Q: A serine sits between an aspartate and a phenylalanine at the start of a helix in this target, a bacterial carrier domain-containing protein. What suits such a surface?

The target sequence is: MRPQSEDELADLIINWVRENKQTNGSTPVAINRETDLLKSGLLDSFGFIDLIVFIESHNGFKVELTDVDPEEFSVVRGLSRIVMRNHE

The starting minibinder, 80 residues long, is: SPESRLERLRRLKHRIARAKPEERKELFKEAKELLKEMDPEEQALVAQFLIAVIHEDPDLEEFVDKVFERIEEYERRRRQ

In silico complex, binder last:
Amino acid sequence: MRPQSEDELADLIINWVRENKQTNGSTPVAINRETDLLKSGLLDSFGFIDLIVFIESHNGFKVELTDVDPEEFSVVRGLSRIVMRNHE
Amino acid sequence: SPESRLERLRRLKHRIARAKPEERKELFKEAKELLKEMDPEEQALVAQFLIAVIHEDPDLEEFVDKVFERIEEYERRRRQ
């Protein structure tokens, strides 16, 4: 089982984050493919791990982040690309 | 703290890797307190570490060592 495209996965991530974000309750942050999920404060490390577990449950395979640059996987677009590469 | 976050995280690594499901709740709570002291870049490295622990990867020890080295490098650069 695998997603059909990076765009589909990016939408899945964005929707999940909207429902699960950890804001300090102040200002809504726009969530799009360029959003850095950690630097924005939307998720902390545990929130990010929950997202990864969600993606794995949805896709049916483990997401490997070993040797991936953190600055790449914390951004929605970067994470989507990494997950799609794990299929290949 | 004179004791580095890396030292505390290393001790937590060993406990998490051997933890039963019920014990993991308390261990993640401890990790969450460590995270409050970290910036987003360090948090991403911790996420890499914790995901590897959850996966119980055969190469976990080597991977965790790499993550600790990267965290230490980031902290060193910020202290210059």

A: Every structure and outcome here is computed, so each verdict reflects a prediction rather than an experiment. Each mutant alters the current lead, initially the starting binder, which has no reliable placement on the target.

Q: What does L35F/E41K/A44I/L45Q do?

A: These positions, in binder helices 2 and 3, have no dependable contacts to begin with. Predicted affinity decreases. The mutant cannot be placed reliably either, so contacts offer no explanation.

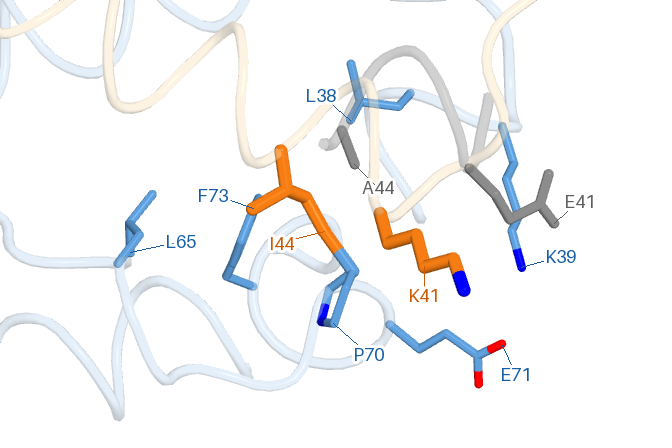
A44I and E41K near target Leu38, Lys39, Pro70 and Glu71, with old side chains gray, new ones orange and target residues blue. These views use one predicted model apiece and draw its polar contacts as dashes; the text follows the consensus of the predictions, so the two can differ.

Q: And L35D by itself?

A: Leu35, in binder helix 2, has no established partner. Predicted affinity increases, and this becomes the current lead. The binder now settles into place, with Asp35 hydrogen-bonding to the side chain and backbone of target Ser45 and resting against Phe46. A carboxylate probably suits the exposed backbone amides where that helix begins, despite the nearby negative charge of target Asp44.

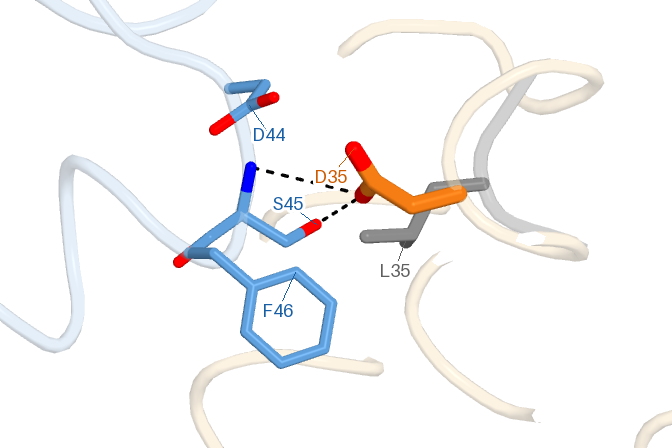
L35D beside target Asp44, Ser45 and Phe46.

Q: What about Q48V?

A: Gln48, in binder helix 3, hydrogen-bonds to the target backbone at Leu65, Thr66 and Val68, and lies against Leu65 and Phe73. Predicted affinity decreases, and the placement becomes uncertain. Valine's side chain cannot form those bonds, which likely anchor the binder to this loop.

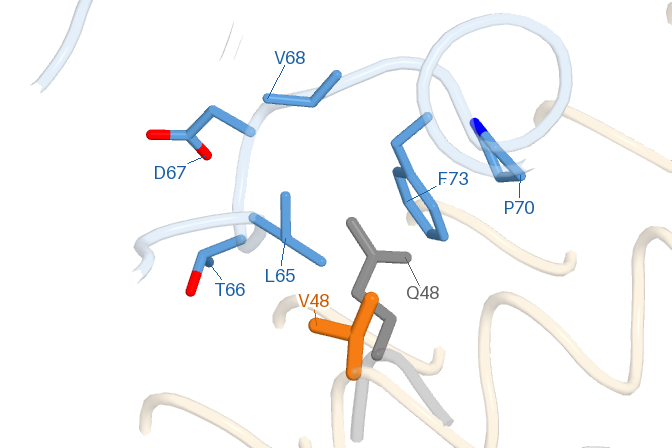
Q48V near target Leu65, Thr66, Val68 and Phe73.

Q: How does P40Q fare?

A: Pro40, at the start of binder helix 3, rests on target Leu38 and Lys39. With glutamine, predicted affinity decreases and no dependable arrangement emerges. Proline's rigid ring may both fit this spot and steady the helix start.

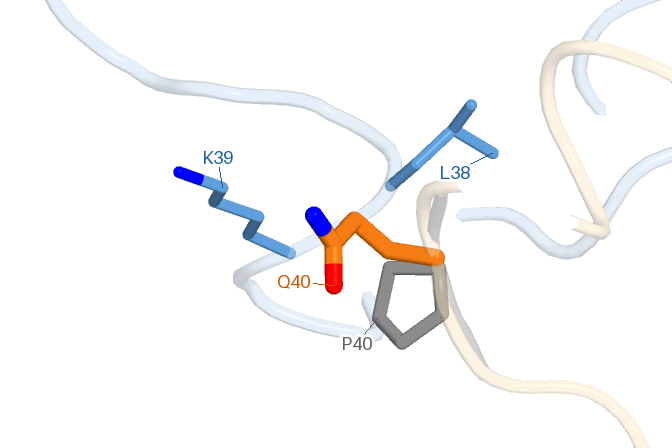
P40Q beside target Leu38 and Lys39.

Q: What happens with A47I?

A: Ala47, in binder helix 3, touches target Ser45. Predicted affinity is essentially unchanged, so alanine stays. Isoleucine also reaches target Leu38, Phe48 and Phe73, but the broader contact brings no evident benefit.

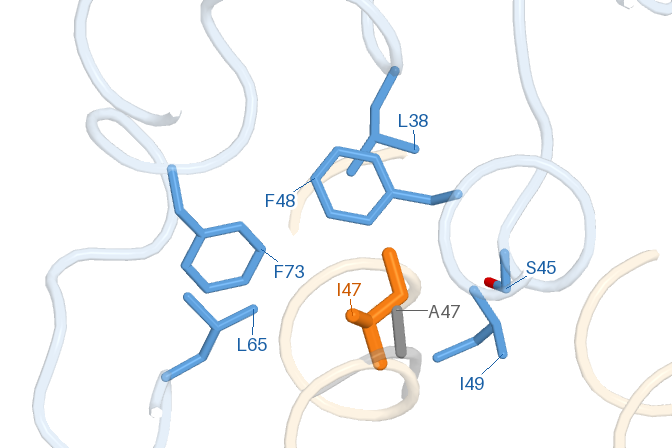
A47I among target Leu38, Ser45, Phe48 and Phe73.

Q: And A31L?

A: Ala31, in binder helix 2, lies against target Phe46. Predicted affinity increases, and the change is kept. Leucine meets the same ring, probably covering more of its hydrophobic surface. Contacts shift elsewhere too, with binder Val46 reaching target Ser45 and binder Ile51 reaching target Leu65.

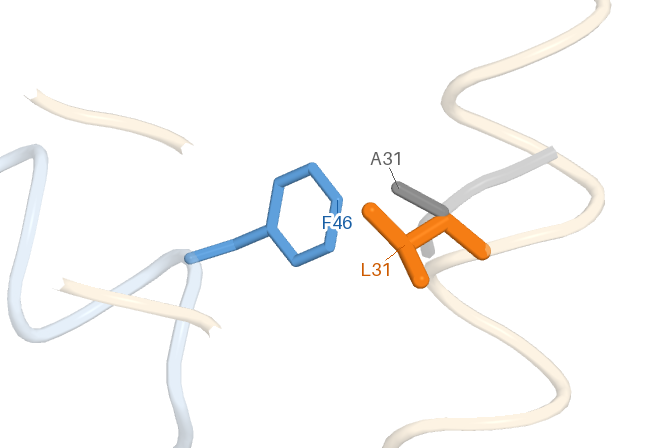
A31L beside target Phe46.

Q: What comes of L31Q/Q43K/I54S/H55P?

A: Binder Leu31 touches target Phe46. Along binder helix 3, Gln43 meets target Asp44 and makes a backbone hydrogen bond to Ser45, Ile54 grazes target Ile49 and Val53, and His55 hydrogen-bonds to target Glu56 and touches Lys62. Predicted affinity decreases sharply, leaving no reliable placement. Proline within a helix and lost hydrophobic cover are plausible causes, but neither is isolated.

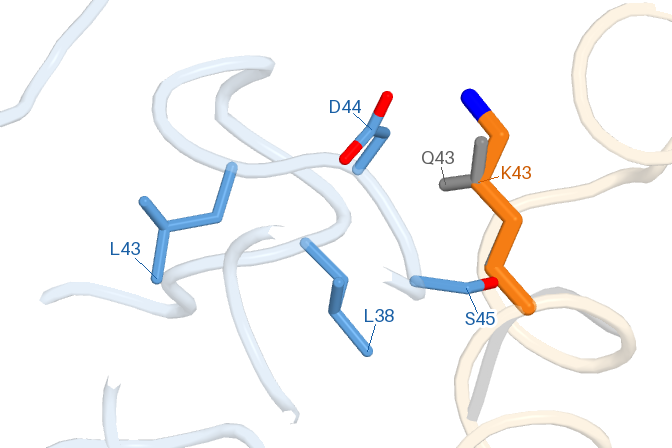
Q43K near target Leu38, Asp44 and Ser45.

Q: What does A44G do?

A: Ala44, in binder helix 3, sits against target Pro70 and Phe73. Predicted affinity holds about level, and the current lead stands. Glycine only brushes those residues and target Leu38, suggesting that the methyl group contributes little.

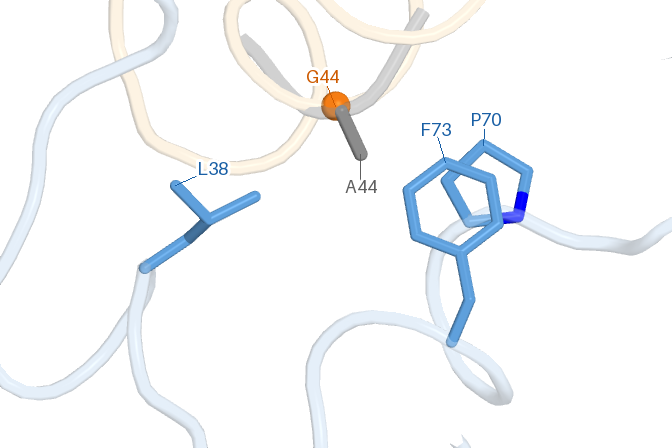
A44G near target Leu38, Pro70 and Phe73.

Q: And K20R?

A: Lys20 lies in a binder loop with no consistent target contact. Predicted affinity barely moves, so lysine remains. Arginine keeps the charge and likewise finds no partner.

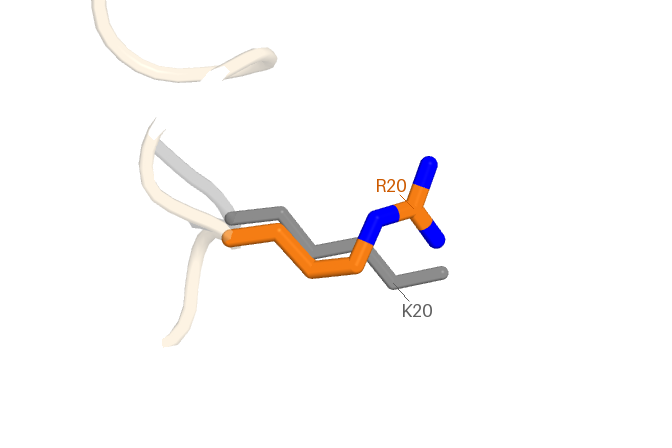
K20R, with no target residue close enough to show.

Q: How about F63L?

A: Phe63, in binder helix 4, leans on target Thr66. Predicted affinity stays much the same, and the change is not kept. Leucine hardly reaches the threonine, so that contact seems to matter little.

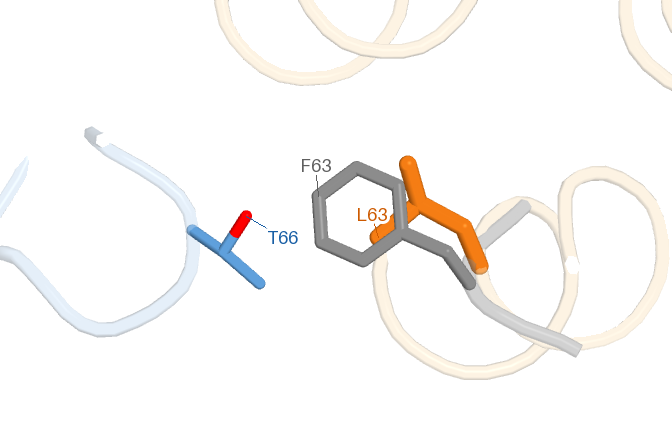
F63L near target Thr66.

Q: What follows from P40V?

A: Binder Pro40 still rests on target Leu38 and Lys39. Predicted affinity decreases. Valine touches both, but binder Asp35 loses its packing against target Ser45, as does binder Gln43 against target Asp44. Proline may therefore help position its neighbors.

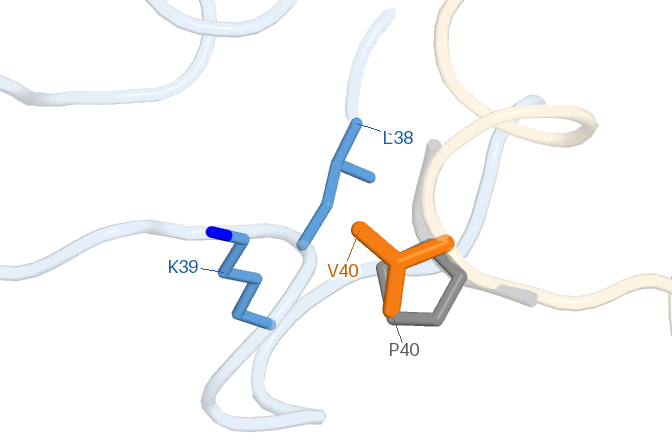
P40V beside target Leu38 and Lys39.

Q: And D57K?

A: Asp57, in a binder loop, has no lasting contact with the target. Here predicted affinity increases, and Lys57 joins the current lead. It forms a salt bridge with target Glu64, and a positive charge plausibly suits this acidic stretch better than a negative one.

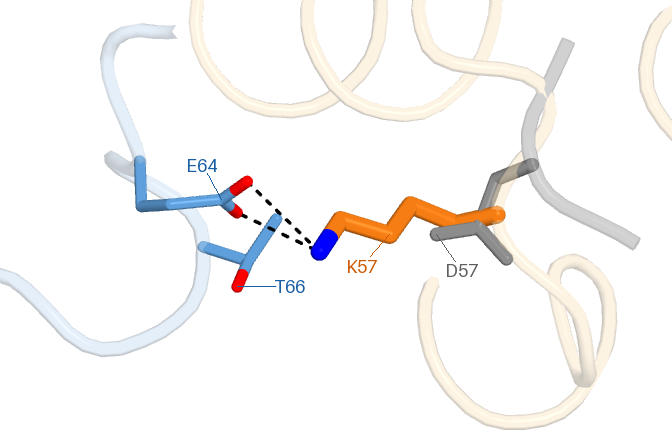
D57K near target Glu64 and Thr66.

Q: What about D35Q/P40R/L50E/F63W?

A: Binder Asp35 hydrogen-bonds to target Ser45, Pro40 meets target Leu38 and Lys39, Leu50 in helix 3 covers target Phe46 and Ile49, and Phe63 touches target Thr66. There is a large decrease in predicted affinity, and the binder's position becomes unclear. Glutamate facing a hydrophobic patch could be costly, as could losing the aspartate or proline, but their effects cannot be separated.

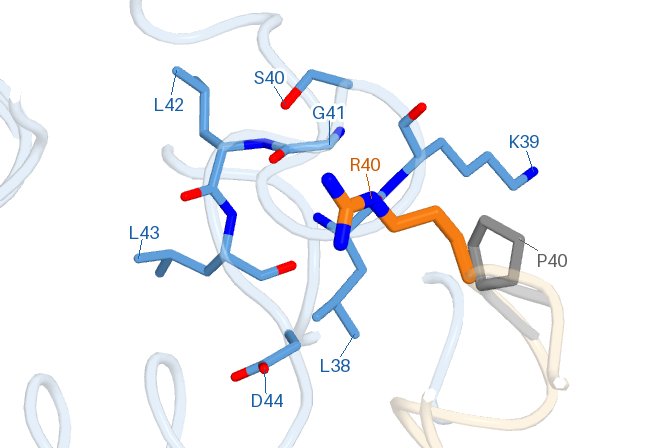
P40R, overlaid on the earlier design's pose, near target Leu38, Lys39 and Asp44.

Q: How does F63R fare?

A: Binder Phe63 lies against target Thr66. Predicted affinity is about the same, so phenylalanine stays. Arginine keeps the contact, and the position appears tolerant of quite different chemistry.

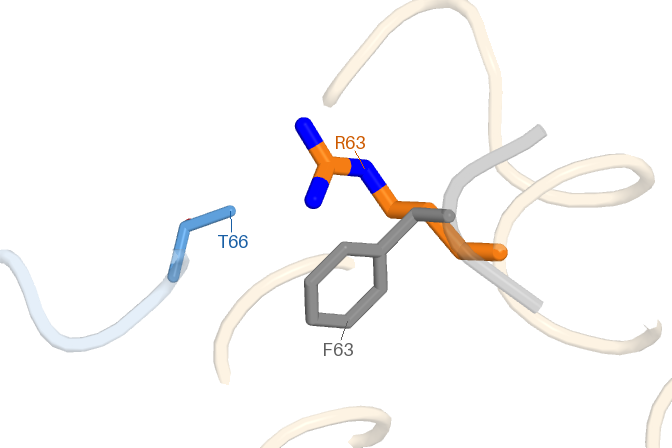
F63R beside target Thr66.

Q: What happens with K13M/K32R/Q43K/A44G?

A: Lys13, in binder helix 1, has no regular partner, while Lys32 in helix 2 touches target Phe46. Binder Gln43 meets target Asp44 and Ser45, and Ala44 meets target Pro70 and Phe73. Predicted affinity increases greatly, and all four changes carry forward.

Met13 finds no partner, Arg32 and Lys43 retain their predecessors' contacts, and Gly44 only skims the target, so contacts do not explain the gain. Lys43 might complement the charge of target Asp44, but no single change can take the credit. A44G alone is neutral in an earlier lead, and Q43K also appears in a mutant that fares badly.

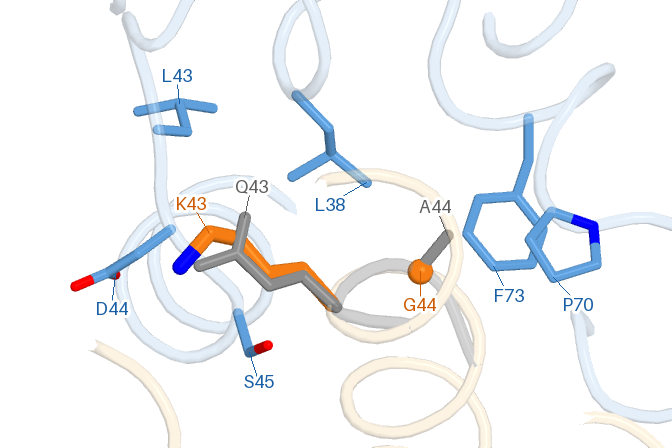
Q43K and A44G near target Asp44, Ser45, Pro70 and Phe73.

Q: And D35L?

A: Binder Asp35 sits near target Asp44 and hydrogen-bonds to the side chain and backbone of Ser45. Restoring leucine decreases predicted affinity. It touches target Ser45 and Phe46 without those bonds, suggesting that aspartate's polar fit outweighs any repulsion.

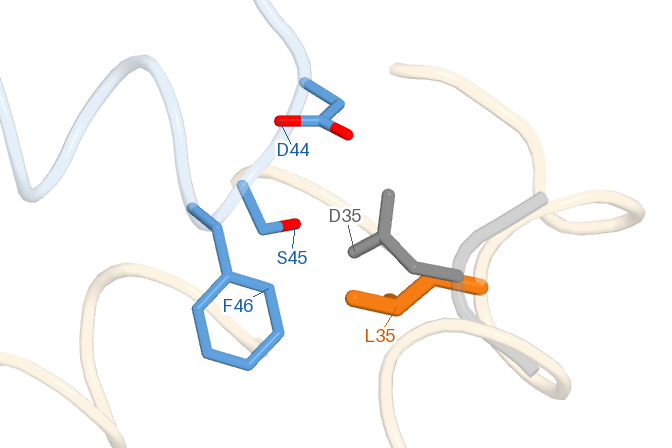
D35L beside target Asp44, Ser45 and Phe46.

Q: What does E41V do?

A: Glu41, in binder helix 3, forms a salt bridge with target Lys39 but also lies near target Glu71. Predicted affinity holds steady, and glutamate is retained. Valine rests against Glu71, and removing an attraction together with a repulsion may roughly cancel out.

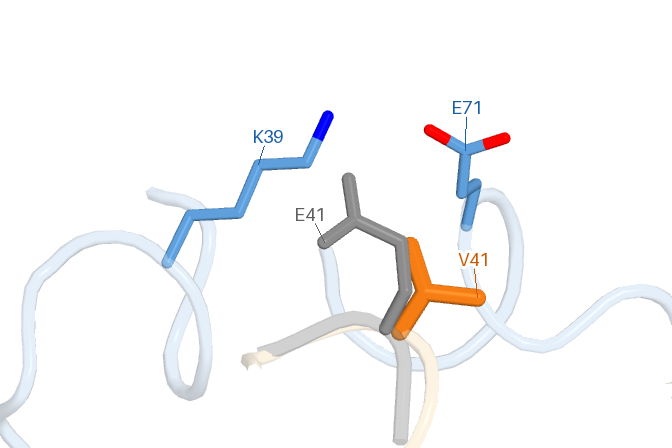
E41V near target Lys39 and Glu71.

Q: How about D35Y?

A: Binder Asp35 has its hydrogen bonds to target Ser45, next to Asp44. Predicted affinity decreases steeply. Tyrosine also bonds to the serine's side chain and backbone, but binder Pro40, Lys43 and Ile51 lose contact with target Leu38, Asp44 and Ile52, respectively. The bulky ring probably displaces the interface, so hydrogen bonding alone seems insufficient.

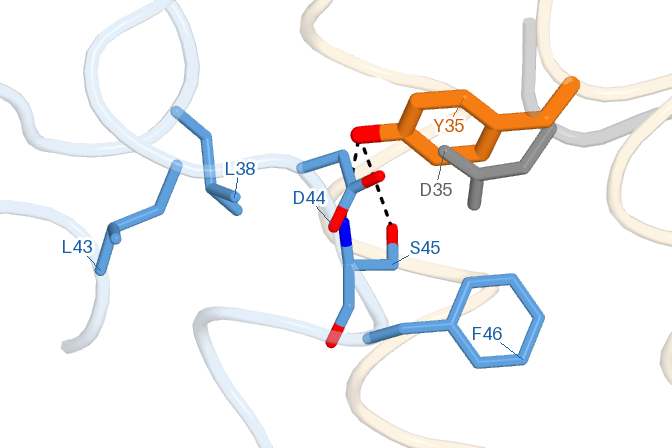
D35Y near target Leu38, Asp44, Ser45 and Phe46.

Q: Which design comes out best overall?

A: The one carrying K13M/A31L/K32R/L35D/Q43K/A44G/D57K. Its predicted affinity is far above that of the starting binder, and its interface is modelled with confidence.

Its sequence is: SPESRLERLRRLMHRIARAKPEERKELFKELRELDKEMDPEEKGLVAQFLIAVIHEKPDLEEFVDKVFERIEEYERRRRQ

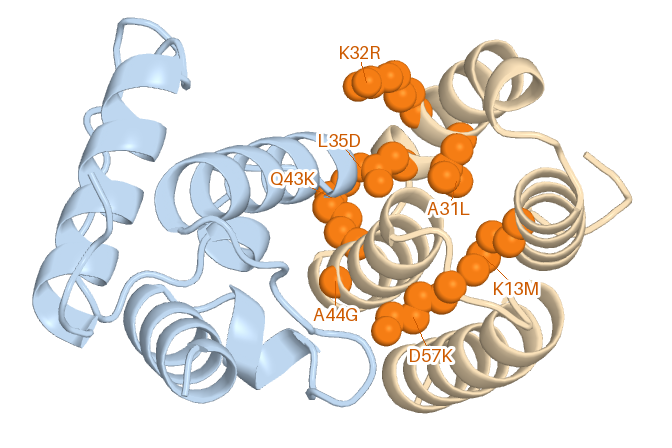
The whole final complex, with the target pale blue, the binder pale orange and side chains that differ from the start as orange spheres.

Q: So what does this target want from a binder?

A: The predictions favor polar anchors on either side of a hydrophobic patch. One is a compact aspartate at binder position 35, facing target Ser45. The other is glutamine at 48, bonding to the target backbone at Leu65, Thr66 and Val68. Between them, leucine is preferred to alanine at binder position 31, joining Phe28, Arg32 and Leu50 around target Phe46, while binder Ile51 covers target Ile49 and Ile52.

They also favor proline at binder position 40, lysine at 57 opposite target Glu64, and K13M/K32R/Q43K/A44G as a set. Binder positions 20, 41, 47 and 63 tolerate the substitutions tried. The predictions argue against leucine or a bulky ring at 35, valine at 48 and replacing the proline at 40. Less certainly, since these changes come only in groups, they discourage a charge at 50 or a proline at 55.